Edits to a minibinder against a bacterial SMI1/KNR4 family protein

Target sequence: MPKFDLYPPELLPDGFRYPPELIDIAASGEYVPVGQWWFIDANSKAGRLAYSMRGHDGRNLIPFAKVDDGRGDVACFDGSDRSGDPVVLMLVLDESGRSYSYRNFQEWMKAEAVNS

Starting binder sequence: MSERKRRDLRKAARELAPLLAKASRFETIVFLVIRFLLRYADNDEHLKEAAKAAAEVMRSLGFSEDYIKAVFKRLDEKLENFN

This is the structural model for those sequences.
């Protein structure tokens, strides 16, 4: 069963903390379905590509999931959010101009679990 | 790779071509290729297929093999500087 790693602390902005629920999912090694989203493995090439894009538009993004439903979006945390319950910001990789966000990880899971 | 994923890749490659044709800077071309790969890369197999597709688009637009190699070398350098 494939596991995924979160980005190590040296790659994270000062004061940023992953939501505890995501930490638990990563540590459990259990598959947790969220619609057609896959949690990004930081040690994979896809994880490295996502990280390389984190600041391209001036935001401080921490990628954590990628959708496989034709949208091709990457779900990211706002790396400037120091609350331990960071806002979810979408990295949209096409020319559509779409922009959307979720208040936090739990709201993202709830909304995206019902399919996209 | 699924048939849906192959269709998505072909569509994205057609969309990539005009963007590359308009780009004048090497670093812009590198960025466009990285974005294209990330959009379709769920795993290493998808990355290889997407990389082939991007290279074929570049060839069709008249980029030299040396230029294409330089683009992918710069891309690899960015992935190796994981910080």
């Amino acid at each position: 069963m494939p596991k995924f790693d979160l980005y190590p602390p040296e790659l994270l902005p000062d004061g940023f903390r992953y939501p505890p629920e995501l930490i638990d999912i990563a540590a459990s090694g259990e598959y947790v379905p969220v619609g057609q989203w896959w949690f990004i493995d930081a040690n994979s090439k896809a994880g490295r590509l996502a990280y390389s894009m984190r600041g391209h538009d001036g935001r401080n993004l921490i990628p954590f999931a990628k959708v496989d439903d034709g949208r091709g979006d990457v779900a990211c945390f706002d790396g400037s959010d120091r609350s331990g319950d960071p806002v979810v910001l979408m990295l949209v990789l096409d020319e559509s101009g779409r922009s959307y966000s979720y208040r936090n990880f739990q709201e993202w899971m709830k909304a995206e679990a019902v399919n996209s | 790779m699924s048939e849906r994923k192959r269709r998505d890749l072909r569509k994205a490659a057609r969309e990539l071509a005009p963007l590359l044709a308009k780009a004048s800077r090497f670093e812009t071309i590198v960025f466009l290729v990285i974005r294209f790969l990330l959009r379709y890369a769920d795993n290493d197999e998808h990355l290889k297929e997407a990389a082939k597709a991007a290279a074929e688009v570049m060839r069709s637009l008249g980029f030299s093999e040396d230029y294409i190699k330089a683009v992918f070398k710069r891309l690899d350098e960015k992935l190796e500087n994981f910080n």

All structures and binding outcomes here are computer predictions, not measurements.

1. Problem: Are the binder edits Leu38→Ile and Ala41→Val likely to reinforce the interaction with the target? Solution: No, they likely undermine it. Binder Leu38, in helix 2, nestles among target Leu49, Ala50, Met53, Val74 and Leu93, and isoleucine loses Val74. In the following loop, Val41 loses alanine's glancing contact with target Leu49. Branching near the backbone may fit this patch poorly. The starting binder remains the parent sequence, the best so far and the basis for the next design.

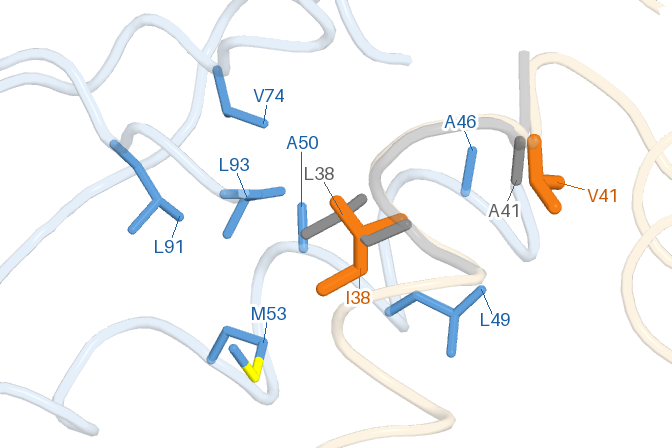
Leu38→Ile and Ala41→Val, with old side chains gray, new ones orange, and target residues including Leu49, Met53 and Val74 blue. Here and below, any dashes link polar atoms that lie close in one sampled model; the text follows the consensus of the predictions, so the two can differ.

2. Problem: The design with Arg35→Tyr and Leu38→Arg binds about as well as the parent sequence. True or false? Solution: False; it is predicted to bind far worse and is dropped. In the parent sequence, Arg35 of helix 2 lies against target Met53 and Leu93 and forms a salt bridge with Glu95. The design cannot be placed reliably, so its contacts are unknown. Losing that bridge and pushing a charge into a hydrophobic patch are both plausible costs.

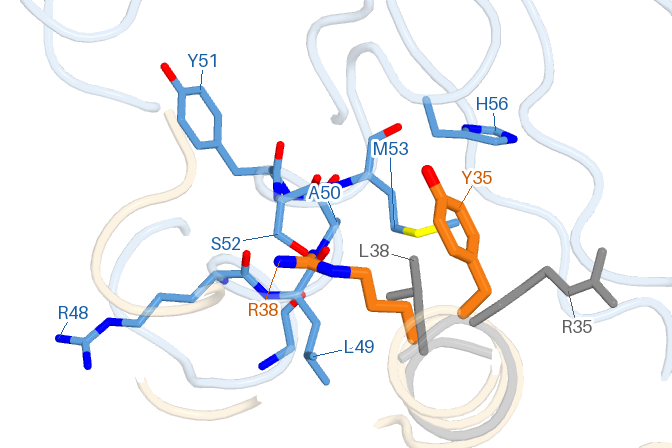
Leu38→Arg and Arg35→Tyr, overlaid on the parent sequence's pose near target Leu49, Ala50, Met53 and His56.

3. Problem: Does the design with Ser60→Arg and Asn81→Arg bind more tightly or more loosely than the parent sequence? Solution: Neither; it is predicted to bind about as well. These binder positions, in helices 3 and 4, make no lasting target contact before or after, which probably explains the indifference. Neither edit is kept.

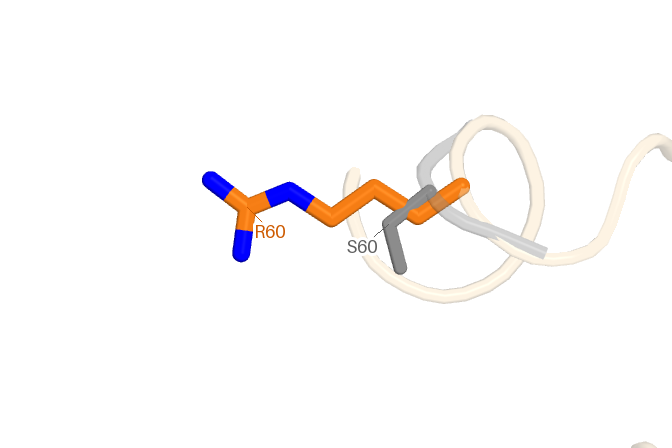
Ser60→Arg, with no target residue near enough to draw.

4. Problem: Are Arg35→Tyr and Leu37→Ile harmful or helpful to the complex? Solution: Very harmful, by prediction, so the parent sequence stands. Binder Leu37 only grazes target Leu49, and the edited binder has no dependable modelled position. Tyr35 is shared with design 2, which casts suspicion on the loss of arginine, although neither design tests that edit alone.

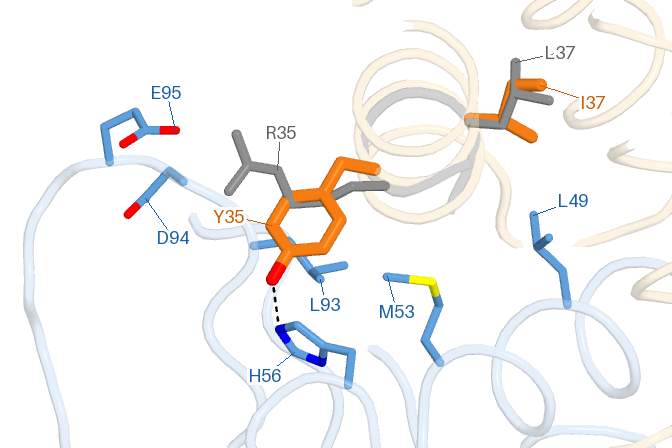
Arg35→Tyr and Leu37→Ile beside target Leu49, Met53, Leu93 and Glu95.

5. Problem: Before Phe31→Thr and Leu79→Tyr go on the order sheet, do they hurt binding? Solution: Yes, predicted binding suffers, and they are left off. The ring of binder Phe31, in helix 2, rests on target Met53 and His56, whereas threonine merely brushes His56. In helix 4, Tyr79 keeps leucine's contacts with target Arg48 and Leu49, so lost packing at position 31 seems the likelier cause.

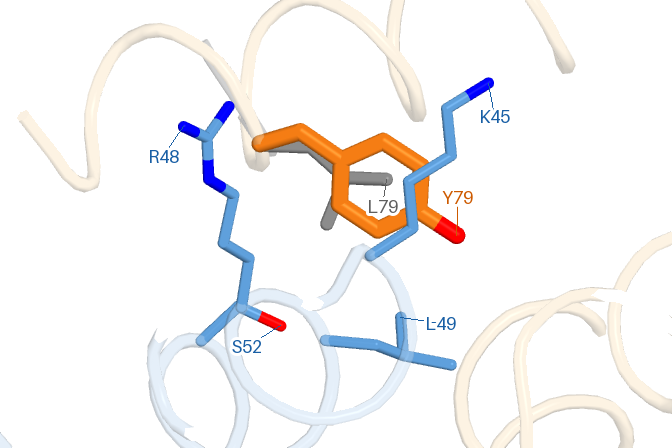
Leu79→Tyr beside target Lys45, Arg48, Leu49 and Ser52.

6. Problem: Is the interaction likely to be reinforced by Arg35→Asn and Asn83→Asp? Solution: No, it is likely undermined severely, and both edits are discarded. The short, neutral Asn35 keeps target Leu93 but loses Met53 and the Glu95 salt bridge. At the binder's end, Asp83 gives up faint contacts with target Leu11, Tyr51 and Arg54. A new hydrogen bond from the backbone of binder Leu79 to target Arg48 apparently cannot compensate.

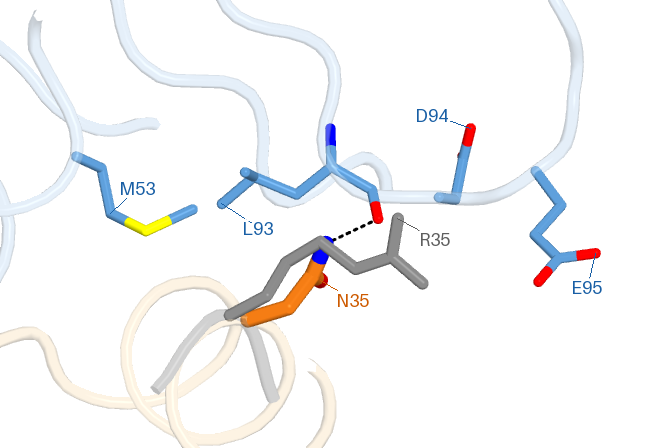
Arg35→Asn beside target Met53, Leu93, Asp94 and Glu95.

7. Problem: The design with Ile34→Arg and Phe82→Met and the parent sequence bind about equally. True or false? Solution: False; the design is predicted to bind far better and becomes the parent sequence. In helix 2, Arg34 retains isoleucine's packing against target Met53 and adds hydrogen bonds to the side chain and backbone of Ser52. In the binder's tail, Met82 keeps target Arg48 and Tyr51 but loses Tyr7 and Leu11. Arginine's greasy stem and polar tip offer a plausible explanation, though the two edits are not separated.

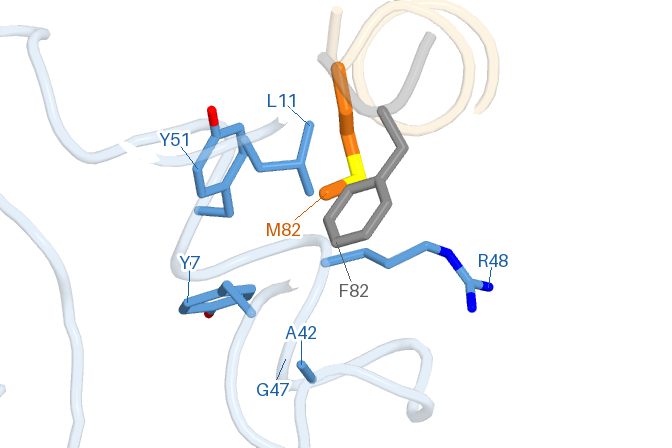
Phe82→Met beside target Tyr7, Leu11, Arg48 and Tyr51.

8. Problem: With Arg34→Glu and Arg39→Asn, does the binder hold the target more tightly or more loosely? Solution: Far more loosely, as modelled, so the parent sequence stays. Glu34 still hydrogen-bonds to the side chain of target Ser52 but loses its backbone. Asn39, in helix 2, preserves arginine's contacts with target Lys66 and Leu93. Binder Asp76 also loses its salt bridge to target Lys45. Removing positive charge near the target's acidic Asp94 and Glu95 may add to the cost.

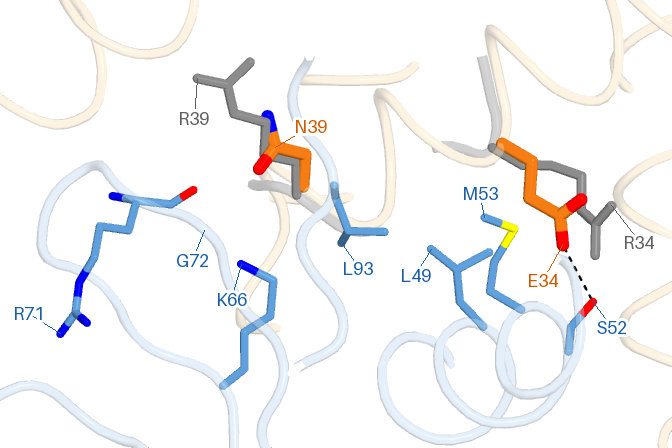
Arg39→Asn and Arg34→Glu beside target Ser52, Met53, Lys66 and Leu93.

9. Problem: Are Arg4→Tyr and Asp42→Phe harmful or helpful? Solution: Neither; the pair is predicted to be roughly neutral and is not kept. In helix 1, Tyr4 loses arginine's hydrogen bond to target Gln36 and its contact with Asp69. Loop residue Phe42 gives up a hydrogen bond to target Trp38 but spreads over Trp38, Lys66, Val67 and Asp68, without aspartate's repulsion of Asp68. Gains and losses may cancel.

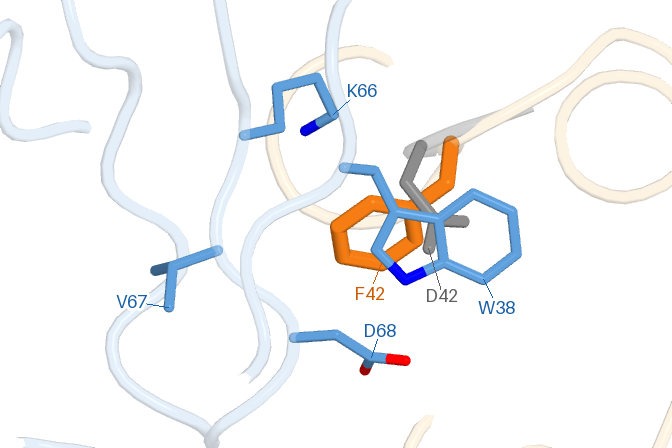
Asp42→Phe beside target Trp38, Lys66, Val67 and Asp68.

10. Problem: Before Arg35→Trp and Asn43→Met are ordered, do they hurt binding? Solution: Yes, computed binding suffers greatly, and both are set aside. Trp35 leans on target Leu93 and hydrogen-bonds to its backbone, but cannot replace the salt bridge with Glu95. Binder loop position 43 only skims target Ala46 either way, so the evidence again points toward Arg35.

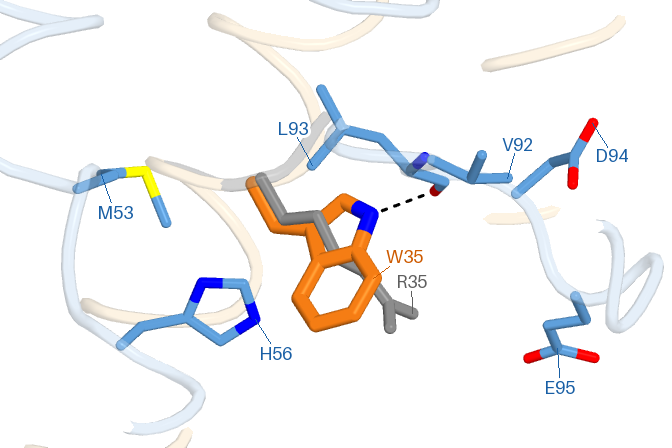
Arg35→Trp beside target Met53, His56, Leu93 and Glu95.

11. Problem: Are Arg34→Ser and Arg39→Leu likely to reinforce the interaction? Solution: No, they likely undermine it badly, and neither is retained. Ser34 loses both hydrogen bonds to target Ser52 and scarcely reaches Met53. Leu39 still meets target Leu93 and bonds to Lys66 through its own backbone, while binder Asp76 and Leu79 lose touch with target Lys45. As in design 8, position 34 loses more than position 39, suggesting that it needs arginine's reach and hydrogen-bond donors.

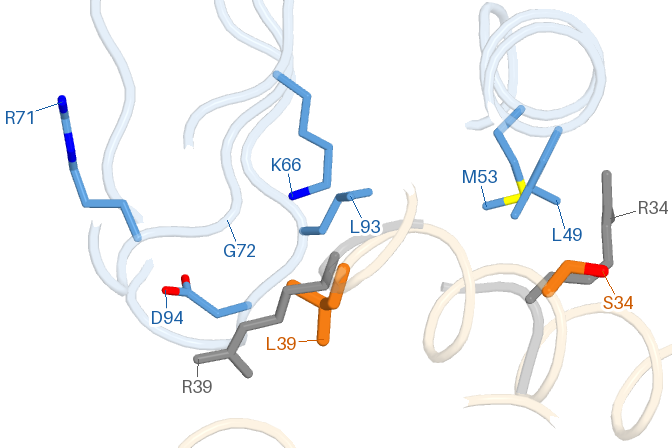
Arg39→Leu and Arg34→Ser beside target Leu49, Met53, Lys66 and Leu93.

12. Problem: Lys5→Ile and Phe31→Val leave binding about equal to that of the parent sequence. True or false? Solution: False; predicted binding is far worse, and the design is dropped. Binder Lys5, in helix 1, forms a salt bridge with target Asp68, while isoleucine finds no stable partner. Val31 keeps target His56 but loses Met53, which threonine also lost in design 5. Either loss could matter.

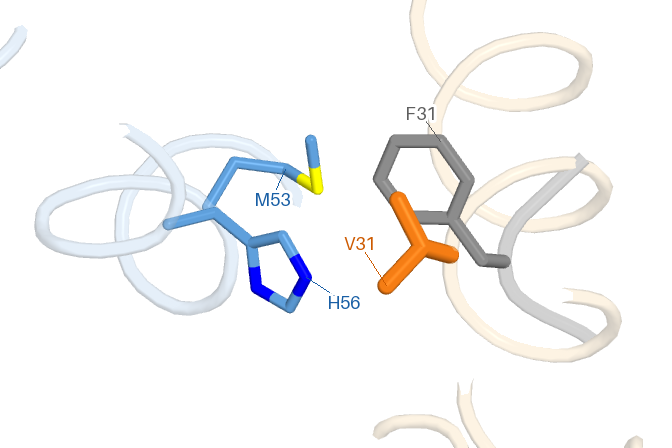
Phe31→Val beside target Met53 and His56.

13. Problem: Does the design with Ala51→Glu and Leu79→Ile bind more tightly or more loosely than the parent sequence? Solution: More tightly, by prediction, and both edits are carried forward. In helix 3, Glu51 forms a salt bridge with target Lys45, where alanine had no consistent contact. Ile79 keeps target Lys45 and Leu49 and adds Arg48. Charge pairing and packing along this basic stretch of target helix may both contribute.

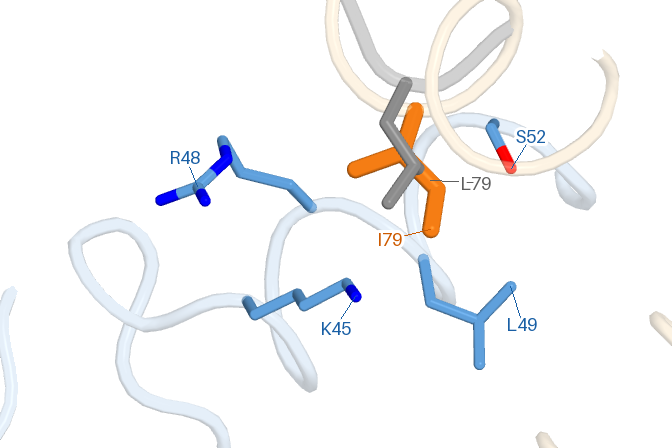
Leu79→Ile beside target Lys45, Arg48, Leu49 and Ser52.

14. Problem: Are Tyr40→Ile and Met82→Gly harmful or helpful to the complex? Solution: Helpful, as modelled, and both join the parent sequence. Binder position 40, in helix 2, hardly meets target Lys66 with either residue. Met82, which in the preceding model touches target Tyr7, Leu11, Arg48 and Tyr51, gives way to a glycine whose backbone hydrogen-bonds to target Arg54. A more flexible tail may permit this bond, but with so much packing lost, the contacts do not fully explain the gain.

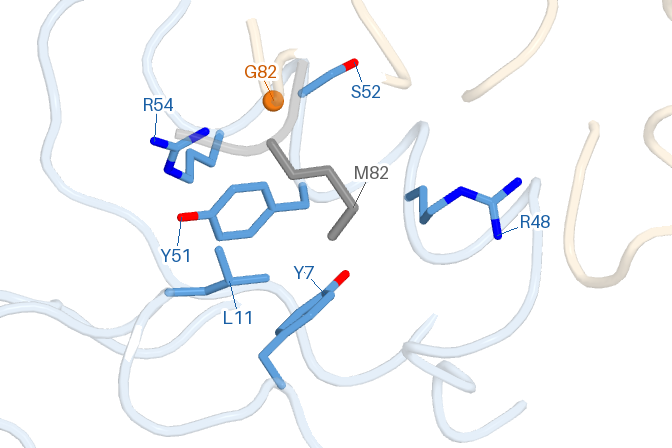
Met82→Gly beside target Tyr7, Leu11, Arg48, Tyr51 and Arg54.

15. Problem: Before Asp42→Leu and Asn83→Asp go on the order sheet, do they hurt binding? Solution: No, they are predicted to be essentially neutral, and the parent sequence is unchanged. Leu42 keeps the packing against target Trp38, Lys66 and Asp68, shedding both a salt bridge with Lys66 and a repulsion from Asp68, which may balance. Binder position 83 stays at the fringe of target Ser52.

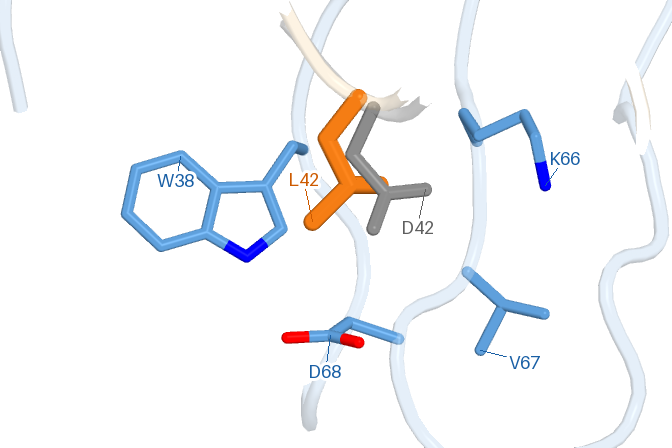
Asp42→Leu beside target Trp38, Lys66, Val67 and Asp68.

16. Problem: Is the interaction likely to be reinforced by Asp42→Ser and Ile79→Met? Solution: No, it is likely left as is, and neither edit is adopted. Ser42 retains only target Trp38, and Met79 keeps target Lys45 and Leu49 while losing Arg48. The lost contacts seem dispensable, and binder position 42 appears to accept very different side chains.

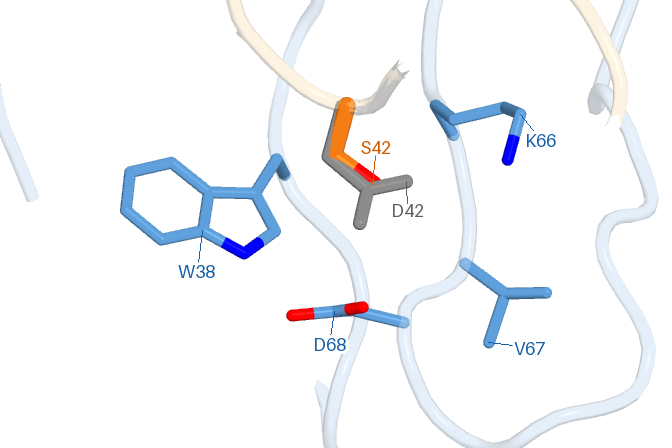
Asp42→Ser beside target Trp38, Lys66, Val67 and Asp68.

17. Problem: The design with Asp44→Thr and Ile79→Gln binds about as well as the parent sequence. True or false? Solution: False; it is expected to bind far worse and is discarded. Binder Asp44, in helix 3, hydrogen-bonds to the backbone of target Lys45 and Ala46, at the start of a helix, where negative charge is generally favorable. Thr44 makes no persistent contact. Polar Gln79 leaves target Lys45, Arg48 and Leu49 and only grazes Ser52. Binder Arg34 also loses its bond to that serine's backbone, suggesting a wider shift.

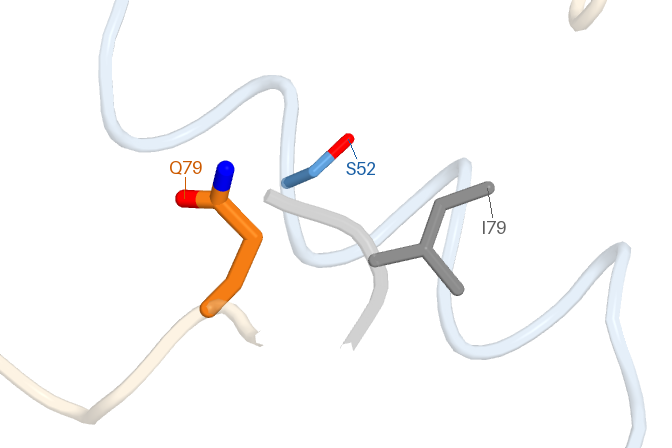
Ile79→Gln near target Ser52, with the old binder overlaid on the new pose.

18. Problem: With Leu38→Thr and Ala41→Asp, is binding tighter or looser than with the parent sequence? Solution: Far looser, by prediction, so neither is kept. Thr38 loses target Leu49 and Val74. Asp41 gains a salt bridge and a hydrogen bond to target Lys66, but binder Asp42 and Arg39 lose their corresponding bonds to it. The lysine seems only to swap partners while the hydrophobic patch is less well filled.

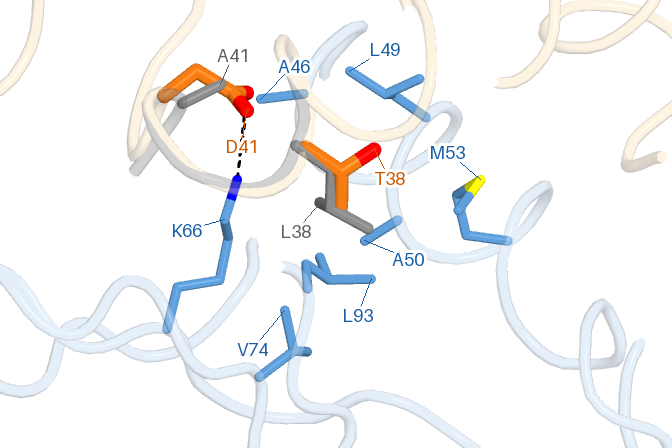
Leu38→Thr and Ala41→Asp beside target Ala46, Leu49, Lys66 and Val74.

The best overall is design 14, predicted to bind far better than the start. It carries Ile34→Arg, Tyr40→Ile, Ala51→Glu, Leu79→Ile and Phe82→Gly, the last by way of methionine.

Final binder sequence: MSERKRRDLRKAARELAPLLAKASRFETIVFLVRRFLLRIADNDEHLKEAEKAAAEVMRSLGFSEDYIKAVFKRLDEKIENGN

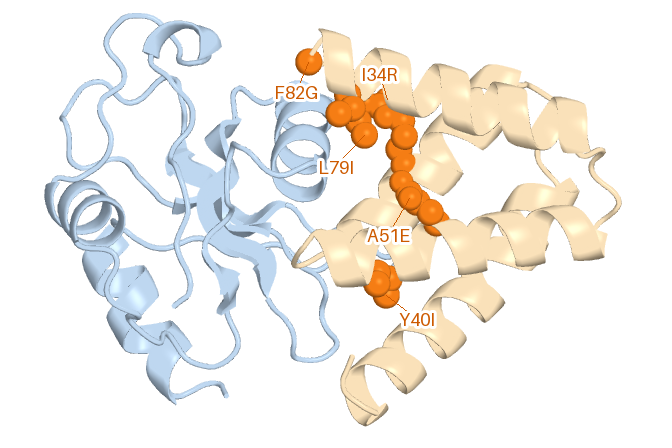
The final complex, with the target pale blue, the binder pale orange, and side chains that differ from the start as orange spheres.

The predictions favor an interface centered on binder helix 2, although the edits come in pairs and each position's role is inferred. Leu38 fills the hydrophobic patch around target Leu49, Met53, Val74 and Leu93, and the large ring of Phe31 covers target Met53 and His56. Arginine suits binder positions 34 and 35, where it combines packing with bonds to target Ser52 and Glu95, respectively.

Around target Lys45, the predictions favor the binder's acidic Asp44, Glu51 and Asp76, with a nonpolar side chain such as isoleucine or methionine at position 79. At the edges, binder Lys5 pairs with target Asp68, and glycine serves at binder position 82. Binder positions 42, 60 and 81 appear tolerant. The models argue against replacing Arg34 or Arg35, shrinking Phe31, putting a β-branched or charged residue at position 38, or giving up Asp44 together with the nonpolar packing at position 79.